The target was the PqqD family peptide modification chaperone from Rathayibacter.

Target sequence: MWQYSGDVAFVESAESVYCLSLIDPQGRVVLLEGSGAEIWRALPERSTEDVIARMESIVGTDVHGLQNAVSVFVEHLHALGFIVEV

Starting nanobody, numbered sequentially along the chain: QVQLQESGGGSVQAGGSLTLSCAASGYTFDELFMGWFRQAPGKENEGVAAITPDGDRTTYADSVKGRFTISRDNAKDTVYLRMNSLKPEDTAIYYCASHPVRRRARFDDTYWGQGTQVTVSS

In silico complex, binder last:
Amino acid sequence: MWQYSGDVAFVESAESVYCLSLIDPQGRVVLLEGSGAEIWRALPERSTEDVIARMESIVGTDVHGLQNAVSVFVEHLHALGFIVEV
Amino acid sequence: QVQLQESGGGSVQAGGSLTLSCAASGYTFDELFMGWFRQAPGKENEGVAAITPDGDRTTYADSVKGRFTISRDNAKDTVYLRMNSLKPEDTAIYYCASHPVRRRARFDDTYWGQGTQVTVSS
Repeated sequence: MWQYSGDVAFVESAESVYCLSLIDPQGRVVLLEGSGAEIWRALPERSTEDVIARMESIVGTDVHGLQNAVSVFVEHLHALGFIVEV
Repeated sequence: QVQLQESGGGSVQAGGSLTLSCAASGYTFDELFMGWFRQAPGKENEGVAAITPDGDRTTYADSVKGRFTISRDNAKDTVYLRMNSLKPEDTAIYYCASHPVRRRARFDDTYWGQGTQVTVSS
């Protein structure tokens, strides 16, 4: 089950999400757009499987490679320290 | 391009208080993500606090929660860090950081101030 890291501040602007982690010594901001922003909004209190199911309800189940794309993106956010597994 | 000027640093005894200020110019302030970072001698730069453009969301490093407060005054184009119950380990150069929250290309980089020294004596 995923949660946003307590080290992250984020804001939505023009349907995109801007994320900053306090643990990045360079203060870099990551921009999440389109389905990336939707995945971000879906993450709290969900497993990766639940995020996939949410994305399928938004974009349909006939999108090729959706499950893998969501899983890779979620693991990337985890590697960047933006989300934590609880 | 965003320009940032910190002020309010200095020396205090442990348990004391300081308030840092950061004046921003060169960009629409209420579209700026603002933060404070610090670097102690021989250590990596670390994030201290951040605040969203409208002030609705703040976050803090665990080491400062309950002691430090970030705030902003969008009428004065200024962000603040109120530091209470200061400890010797808070000794560092404190940097203001800013990031525009627009999709327009050349304004997506993080901008930094020059830094202001905070020294906390035991």

All structures and binding changes described here were computed predictions, not measurements.

## Variant 1: H99V and T110D

Both changes fell in the binder's CDR3 loop, where His99 had rested against target Val29 and Thr110 had packed against target Gly27 and hydrogen-bonded to its backbone. Introduced into the starting sequence, they produced a large loss in predicted binding. No reliable complex emerged, so disruption of those contacts was only a plausible explanation. The starting design remained the parent sequence.

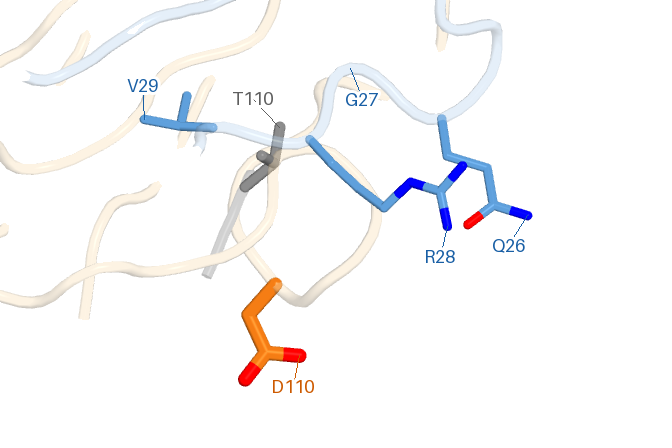
T110D is overlaid on the earlier pose near target Gly27 and Val29, with the old side chain gray, the new one orange and target residues blue. Each close-up shows one of several predicted models, with close polar atoms joined by dashes; the discussion ignores those that don't recur across predictions.

## Variant 2: T52N and T59N

In the binder's CDR2, Thr52 had grazed target Phe10 and Val11, while Thr59 had hydrogen-bonded to the backbone of target Gly6 and lain against Val8, Ala9 and Leu22. This variant looked like a far worse binder than the parent sequence in the prediction and was dropped. Its placement was uncertain, but the more polar asparagines may have suited this hydrophobic patch poorly.

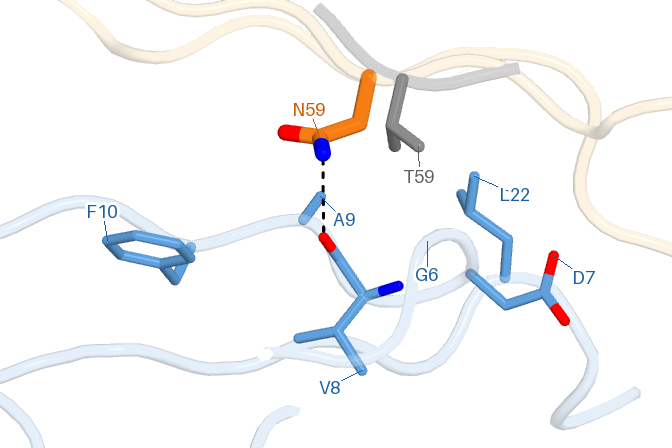
T59N is shown with target Gly6, Val8, Ala9 and Leu22.

## Variant 3: F107I

The binder's Phe107, in CDR3, had made no consistent contact with the target. The prediction suggested that F107I left the binder about as potent as the parent sequence. Isoleucine found no lasting partner either, which probably explained the indifference, and the change was not kept.

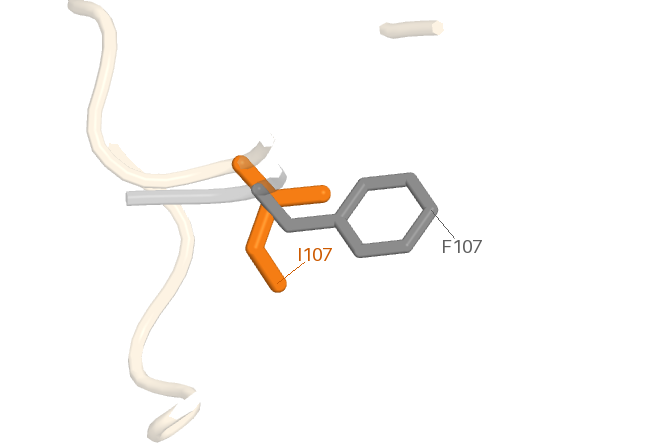
F107I is shown with no target residue near enough to draw.

## Variant 4: D108S and T110A

Within CDR3, Asp108 had lacked a regular target partner, whereas Thr110 had hydrogen-bonded to the backbone of target Gly27. When both changes were introduced, the predicted complex was weaker, and they were discarded. Alanine has no hydroxyl to offer a backbone, but without a dependable structure or a single-change comparison, the loss could not be assigned to it.

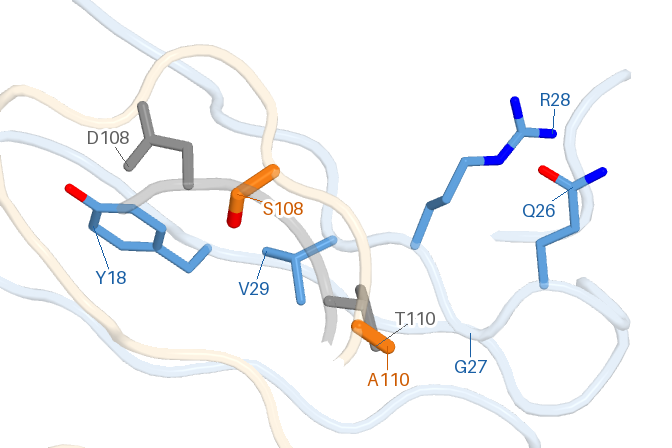
T110A and D108S are shown with target Tyr18, Gly27 and Val29.

## Variant 5: T59M

This change replaced only the CDR2 threonine that had bonded to target Gly6 and nestled against Val8, Ala9 and Leu22. The direction of predicted binding was downward, so Thr59 stayed. Methionine's contacts could not be established. Taken with the earlier asparagine variant, the result hinted that threonine's compact, branched shape mattered more than hydrophobicity alone.

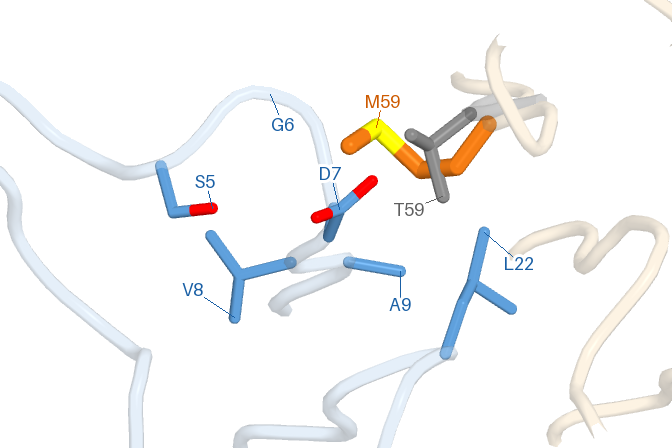
T59M is shown beside target Gly6, Val8, Ala9 and Leu22.

## Variant 6: T52N and R103I

The binder's Thr52 had lightly brushed target Phe10 and Val11. Its Arg103, in CDR3, had formed a salt bridge with target Glu33 and a backbone hydrogen bond to target Tyr18. Modeling suggested that the pair greatly loosened binding, and it was rejected. No trustworthy pose remained; losing the charge pairing, placing an amide near hydrophobic residues, or both could have contributed.

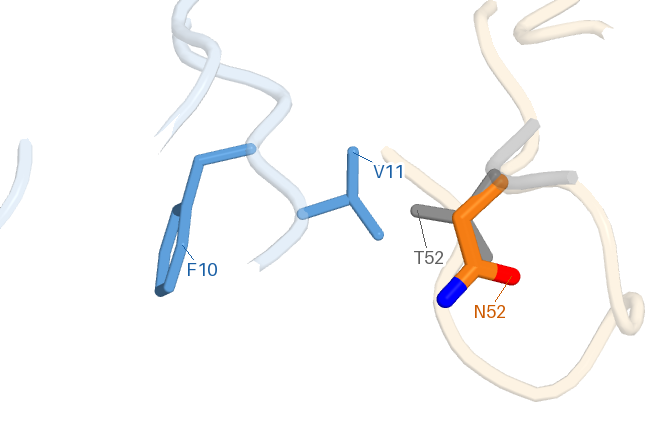
T52N is shown near target Phe10 and Val11.

## Variant 7: T52V and R103Y

The same binder positions changed again: Thr52, at the edge of target Phe10 and Val11, and Arg103, partner of target Tyr18 and Glu33. These replacements produced no net change in predicted binding and were not retained. Val52 skimmed target Ala9 and Phe10, and Tyr103 just reached target Ala14 and Tyr18. The salt bridge therefore seemed dispensable, at least in this combination.

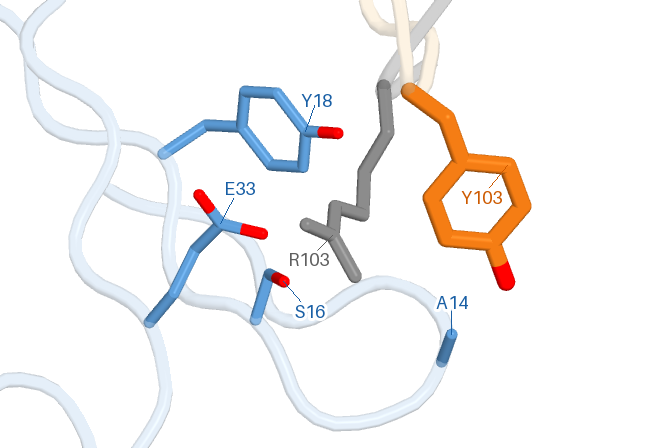
R103Y is shown with target Ala14, Ser16, Tyr18 and Glu33.

## Variant 8: P100L and R103W

In CDR3, Pro100 had no persistent target contact, while Arg103 had engaged target Tyr18 and Glu33. The modeled variant looked like a much worse binder than the parent sequence and was set aside. It could not be placed with confidence. Replacing proline may have altered the loop's shape, or the bulky tryptophan may have been hard to accommodate.

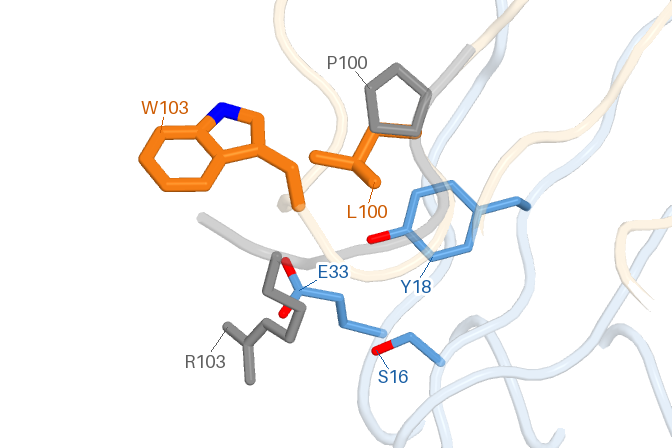
R103W and P100L are overlaid on the earlier pose beside target Ser16, Tyr18 and Glu33.

## Variant 9: H99L and R102M

The binder's His99 had leaned on target Val29, and the backbone of its CDR3 neighbor Arg102 had hydrogen-bonded to target Tyr18. The changes were predicted to render the binder far less potent, and neither was kept. The bound geometry was unresolved. Since a backbone bond needs no particular side chain, altered loop shape or the loss of histidine seemed reasonable explanations.

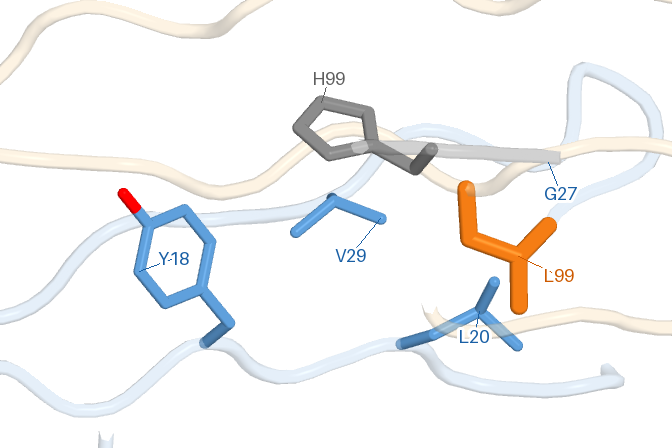
H99L is overlaid on the earlier pose near target Leu20, Gly27 and Val29.

## Variant 10: A105R

Ala105, in the binder's CDR3, had made no sustained contact with the target. When A105R was introduced, the predicted complex was tighter, and this variant became the parent sequence. Arginine also lacked a steady partner, so the contacts did not explain the gain.

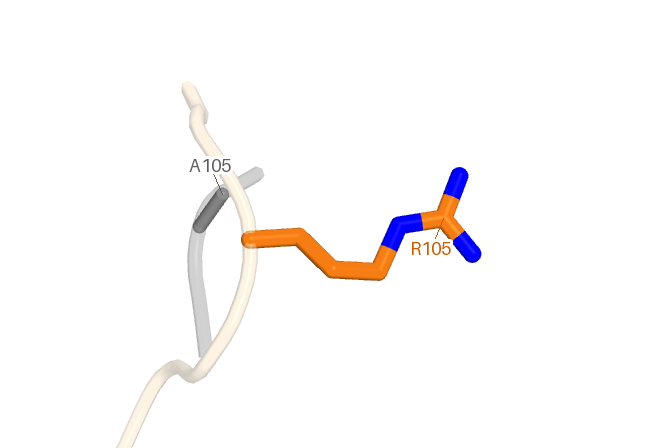
A105R is shown with no target residue within drawing distance.

## Variant 11: V101R and F107I

In the new parent's CDR3, Val101 had packed against target Tyr18, while Phe107 had no stable contact. Predicted binding moved sharply downward, and the parent sequence stood. There was no credible pose to inspect. Because F107I alone had been neutral earlier, suspicion fell on exchanging a small hydrophobic residue for a long, charged one at position 101.

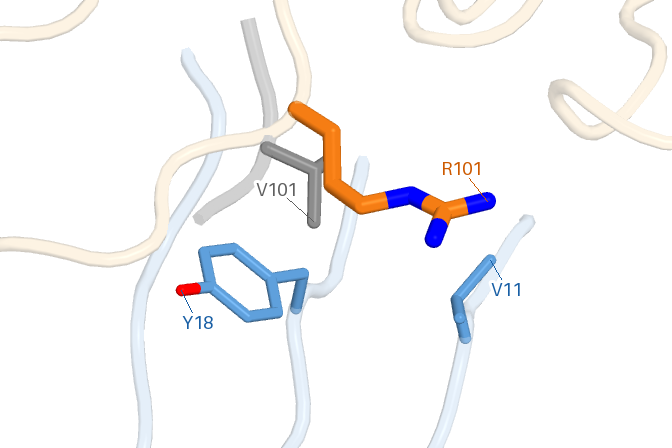
V101R is shown with target Val11 and Tyr18.

## Variant 12: R103F and R105A

Neither of these CDR3 arginines had touched the target consistently in the parent sequence. Modeling suggested that replacing both loosened binding substantially, so both stayed. The variant had no well-defined pose, and contacts offered no explanation. Undoing the favorable A105R change probably contributed, although phenylalanine could have added its own cost.

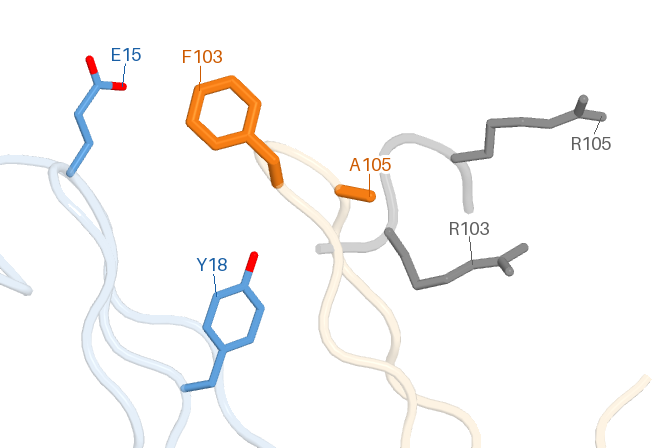
R103F and R105A are overlaid on the earlier pose near target Glu15 and Tyr18.

## Variant 13: H99F and V101I

These changes enlarged two CDR3 residues: His99, which had met target Val29, and Val101, which had met target Tyr18. Together they produced a large loss in computed binding and were abandoned. No reliable arrangement was found, leaving crowding or the loss of histidine's polar ring as possible causes.

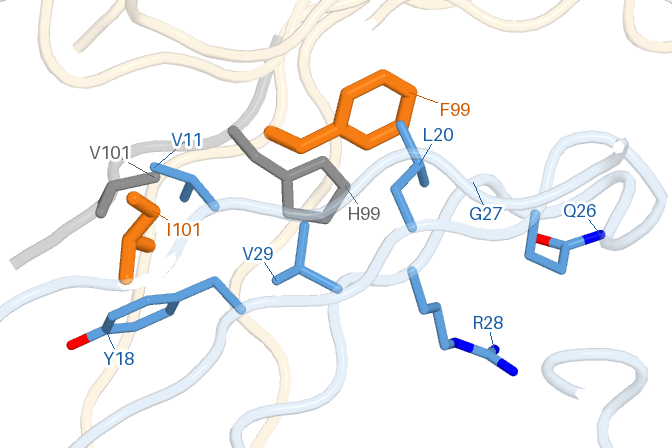
H99F and V101I are shown with target Val11, Tyr18, Leu20 and Val29.

## Variant 14: F33Y and H99Y

Phe33, in the binder's CDR1, had sat against target Ala9, Phe10, Val11 and Tyr18, and binder His99 against target Val29. The double-tyrosine variant looked like a far poorer binder in the prediction and went no further. Its contacts were indeterminate. Burying a hydroxyl at position 33 could have been costly, but every variant replacing His99 had also fared badly.

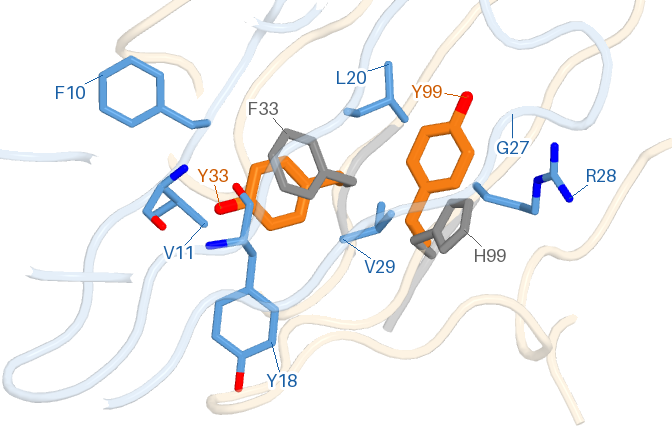
F33Y and H99Y are overlaid on the earlier pose with target Phe10, Val11, Tyr18 and Val29.

## Variant 15: T52I and F107I

In the parent sequence, CDR2 Thr52 had packed against target Val11, and CDR3 Phe107 still lacked a regular partner. The pair was predicted to render the binder more potent, making this the new parent sequence.

Ile52 kept the contact with target Val11, and Ile107 brushed target Val29. In the binder's framework, Asn45 gained packing against target Pro25 and Trp112 against target Gly27, while CDR2 Thr59 lost its hydrogen bond to target Gly6. Isoleucine plausibly matched the nonpolar Val11 better than threonine had, although neither change was tested alone in this background.

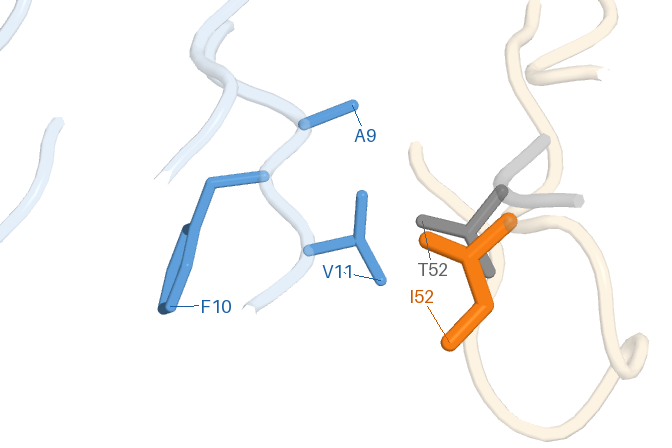
T52I is shown with target Ala9, Phe10 and Val11.

## Variant 16: P100G and R102D

In CDR3, Pro100 had only grazed target Tyr18, to which the backbone of Arg102 had hydrogen-bonded. With both changes introduced, the modeled complex was tighter, and they were carried forward.

Neither new residue contacted the target consistently. Instead, binder Phe33 reached target Val29, and binder His99 gained packing against target Leu20 and a hydrogen bond to the Gly27 backbone. Binder Ile52 and Trp112 lost their packing against target Val11 and Gly27, respectively. Glycine's flexibility, the charge reversal, or both may have let the loop settle differently, so that the benefit appeared away from the changed positions.

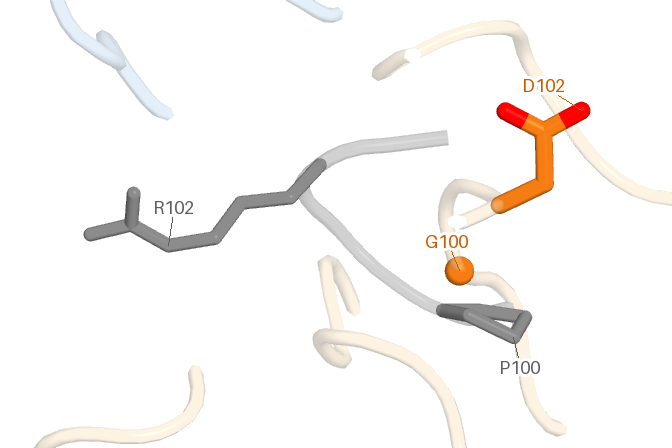
R102D and P100G are shown with the old binder overlaid on the new pose and no target residue close enough to draw.

## Variant 17: R57Y

Arg57, in the binder's CDR2, had lain against target Phe10 and hydrogen-bonded to its backbone. For R57Y, predicted binding went down, and arginine was retained. Tyrosine instead bonded to the backbone of target Val8 and packed against Ala9, apparently a poor trade for the hold that the long, flexible arginine had on Phe10.

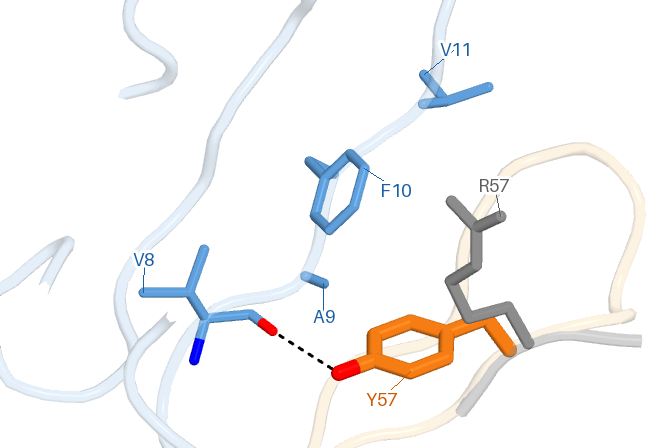
R57Y is shown along target Val8, Ala9, Phe10 and Val11.

## Variant 18: H99F and I107F

In CDR3, His99 had contacted target Leu20 and Val29 and bonded to the Gly27 backbone, while Ile107 had settled against target Tyr18, Val29, Val30 and Leu31. The modeled complex suggested that the changes loosened binding, and they were not adopted. Phe99 preserved the packing but lost the hydrogen bond, and Phe107 made no lasting contact. Either loss could have explained the decline.

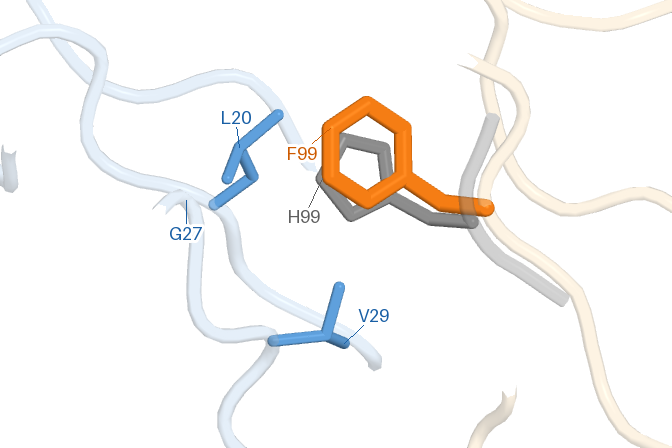
H99F is shown with target Leu20, Gly27 and Val29.

## The resulting design

Variant 16 was the best overall, carrying T52I, P100G, R102D, A105R and F107I. It was predicted to bind far better than the starting nanobody, with moderate confidence in its interface.

Final sequence: QVQLQESGGGSVQAGGSLTLSCAASGYTFDELFMGWFRQAPGKENEGVAAIIPDGDRTTYADSVKGRFTISRDNAKDTVYLRMNSLKPEDTAIYYCASHGVDRRRRIDDTYWGQGTQVTVSS

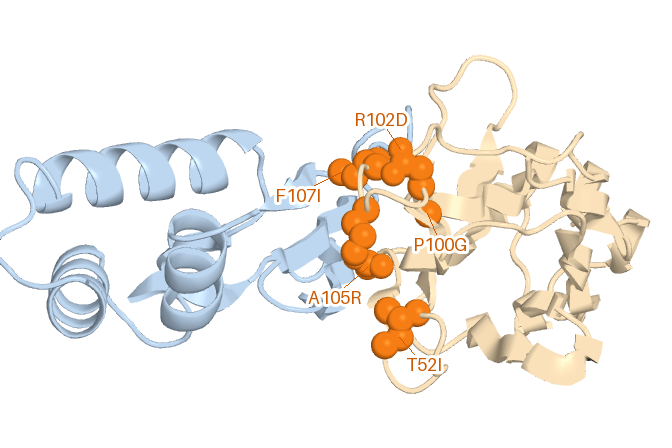
The final complex is shown with the target pale blue, the binder pale orange and side chains differing from the start as orange spheres.

The predictions favored hydrophobic coverage of the target's strands. The binder's aromatic Phe33 spanned target Ala9 to Val11, Tyr18 to Leu20, and Val29. Its aliphatic Leu32, Val101 and Ile107 gathered around target Tyr18, with Ile107 extending over target Val29 to Leu31.

The favored design also gripped exposed target backbone: binder Arg57 bonded to target Phe10, binder His99 and Thr110 to target Gly27, and framework Asn45 and Gly47 to target Pro25 and Leu22, respectively. The predictions preferred a compact threonine at binder position 59 and arginine at 105, which ultimately hydrogen-bonded to target Ser13 and, through its backbone, to Tyr18. Binder Ile52 with Ile107, and Gly100 with Asp102, were supported only as pairs.

The clearest changes to avoid were T59M and R57Y, each unfavorable alone. With less certainty, because they came in combinations, the predictions also disfavored asparagine at binder position 52 or 59, tyrosine at 33, larger residues at 101, and every tested replacement of His99 or Thr110.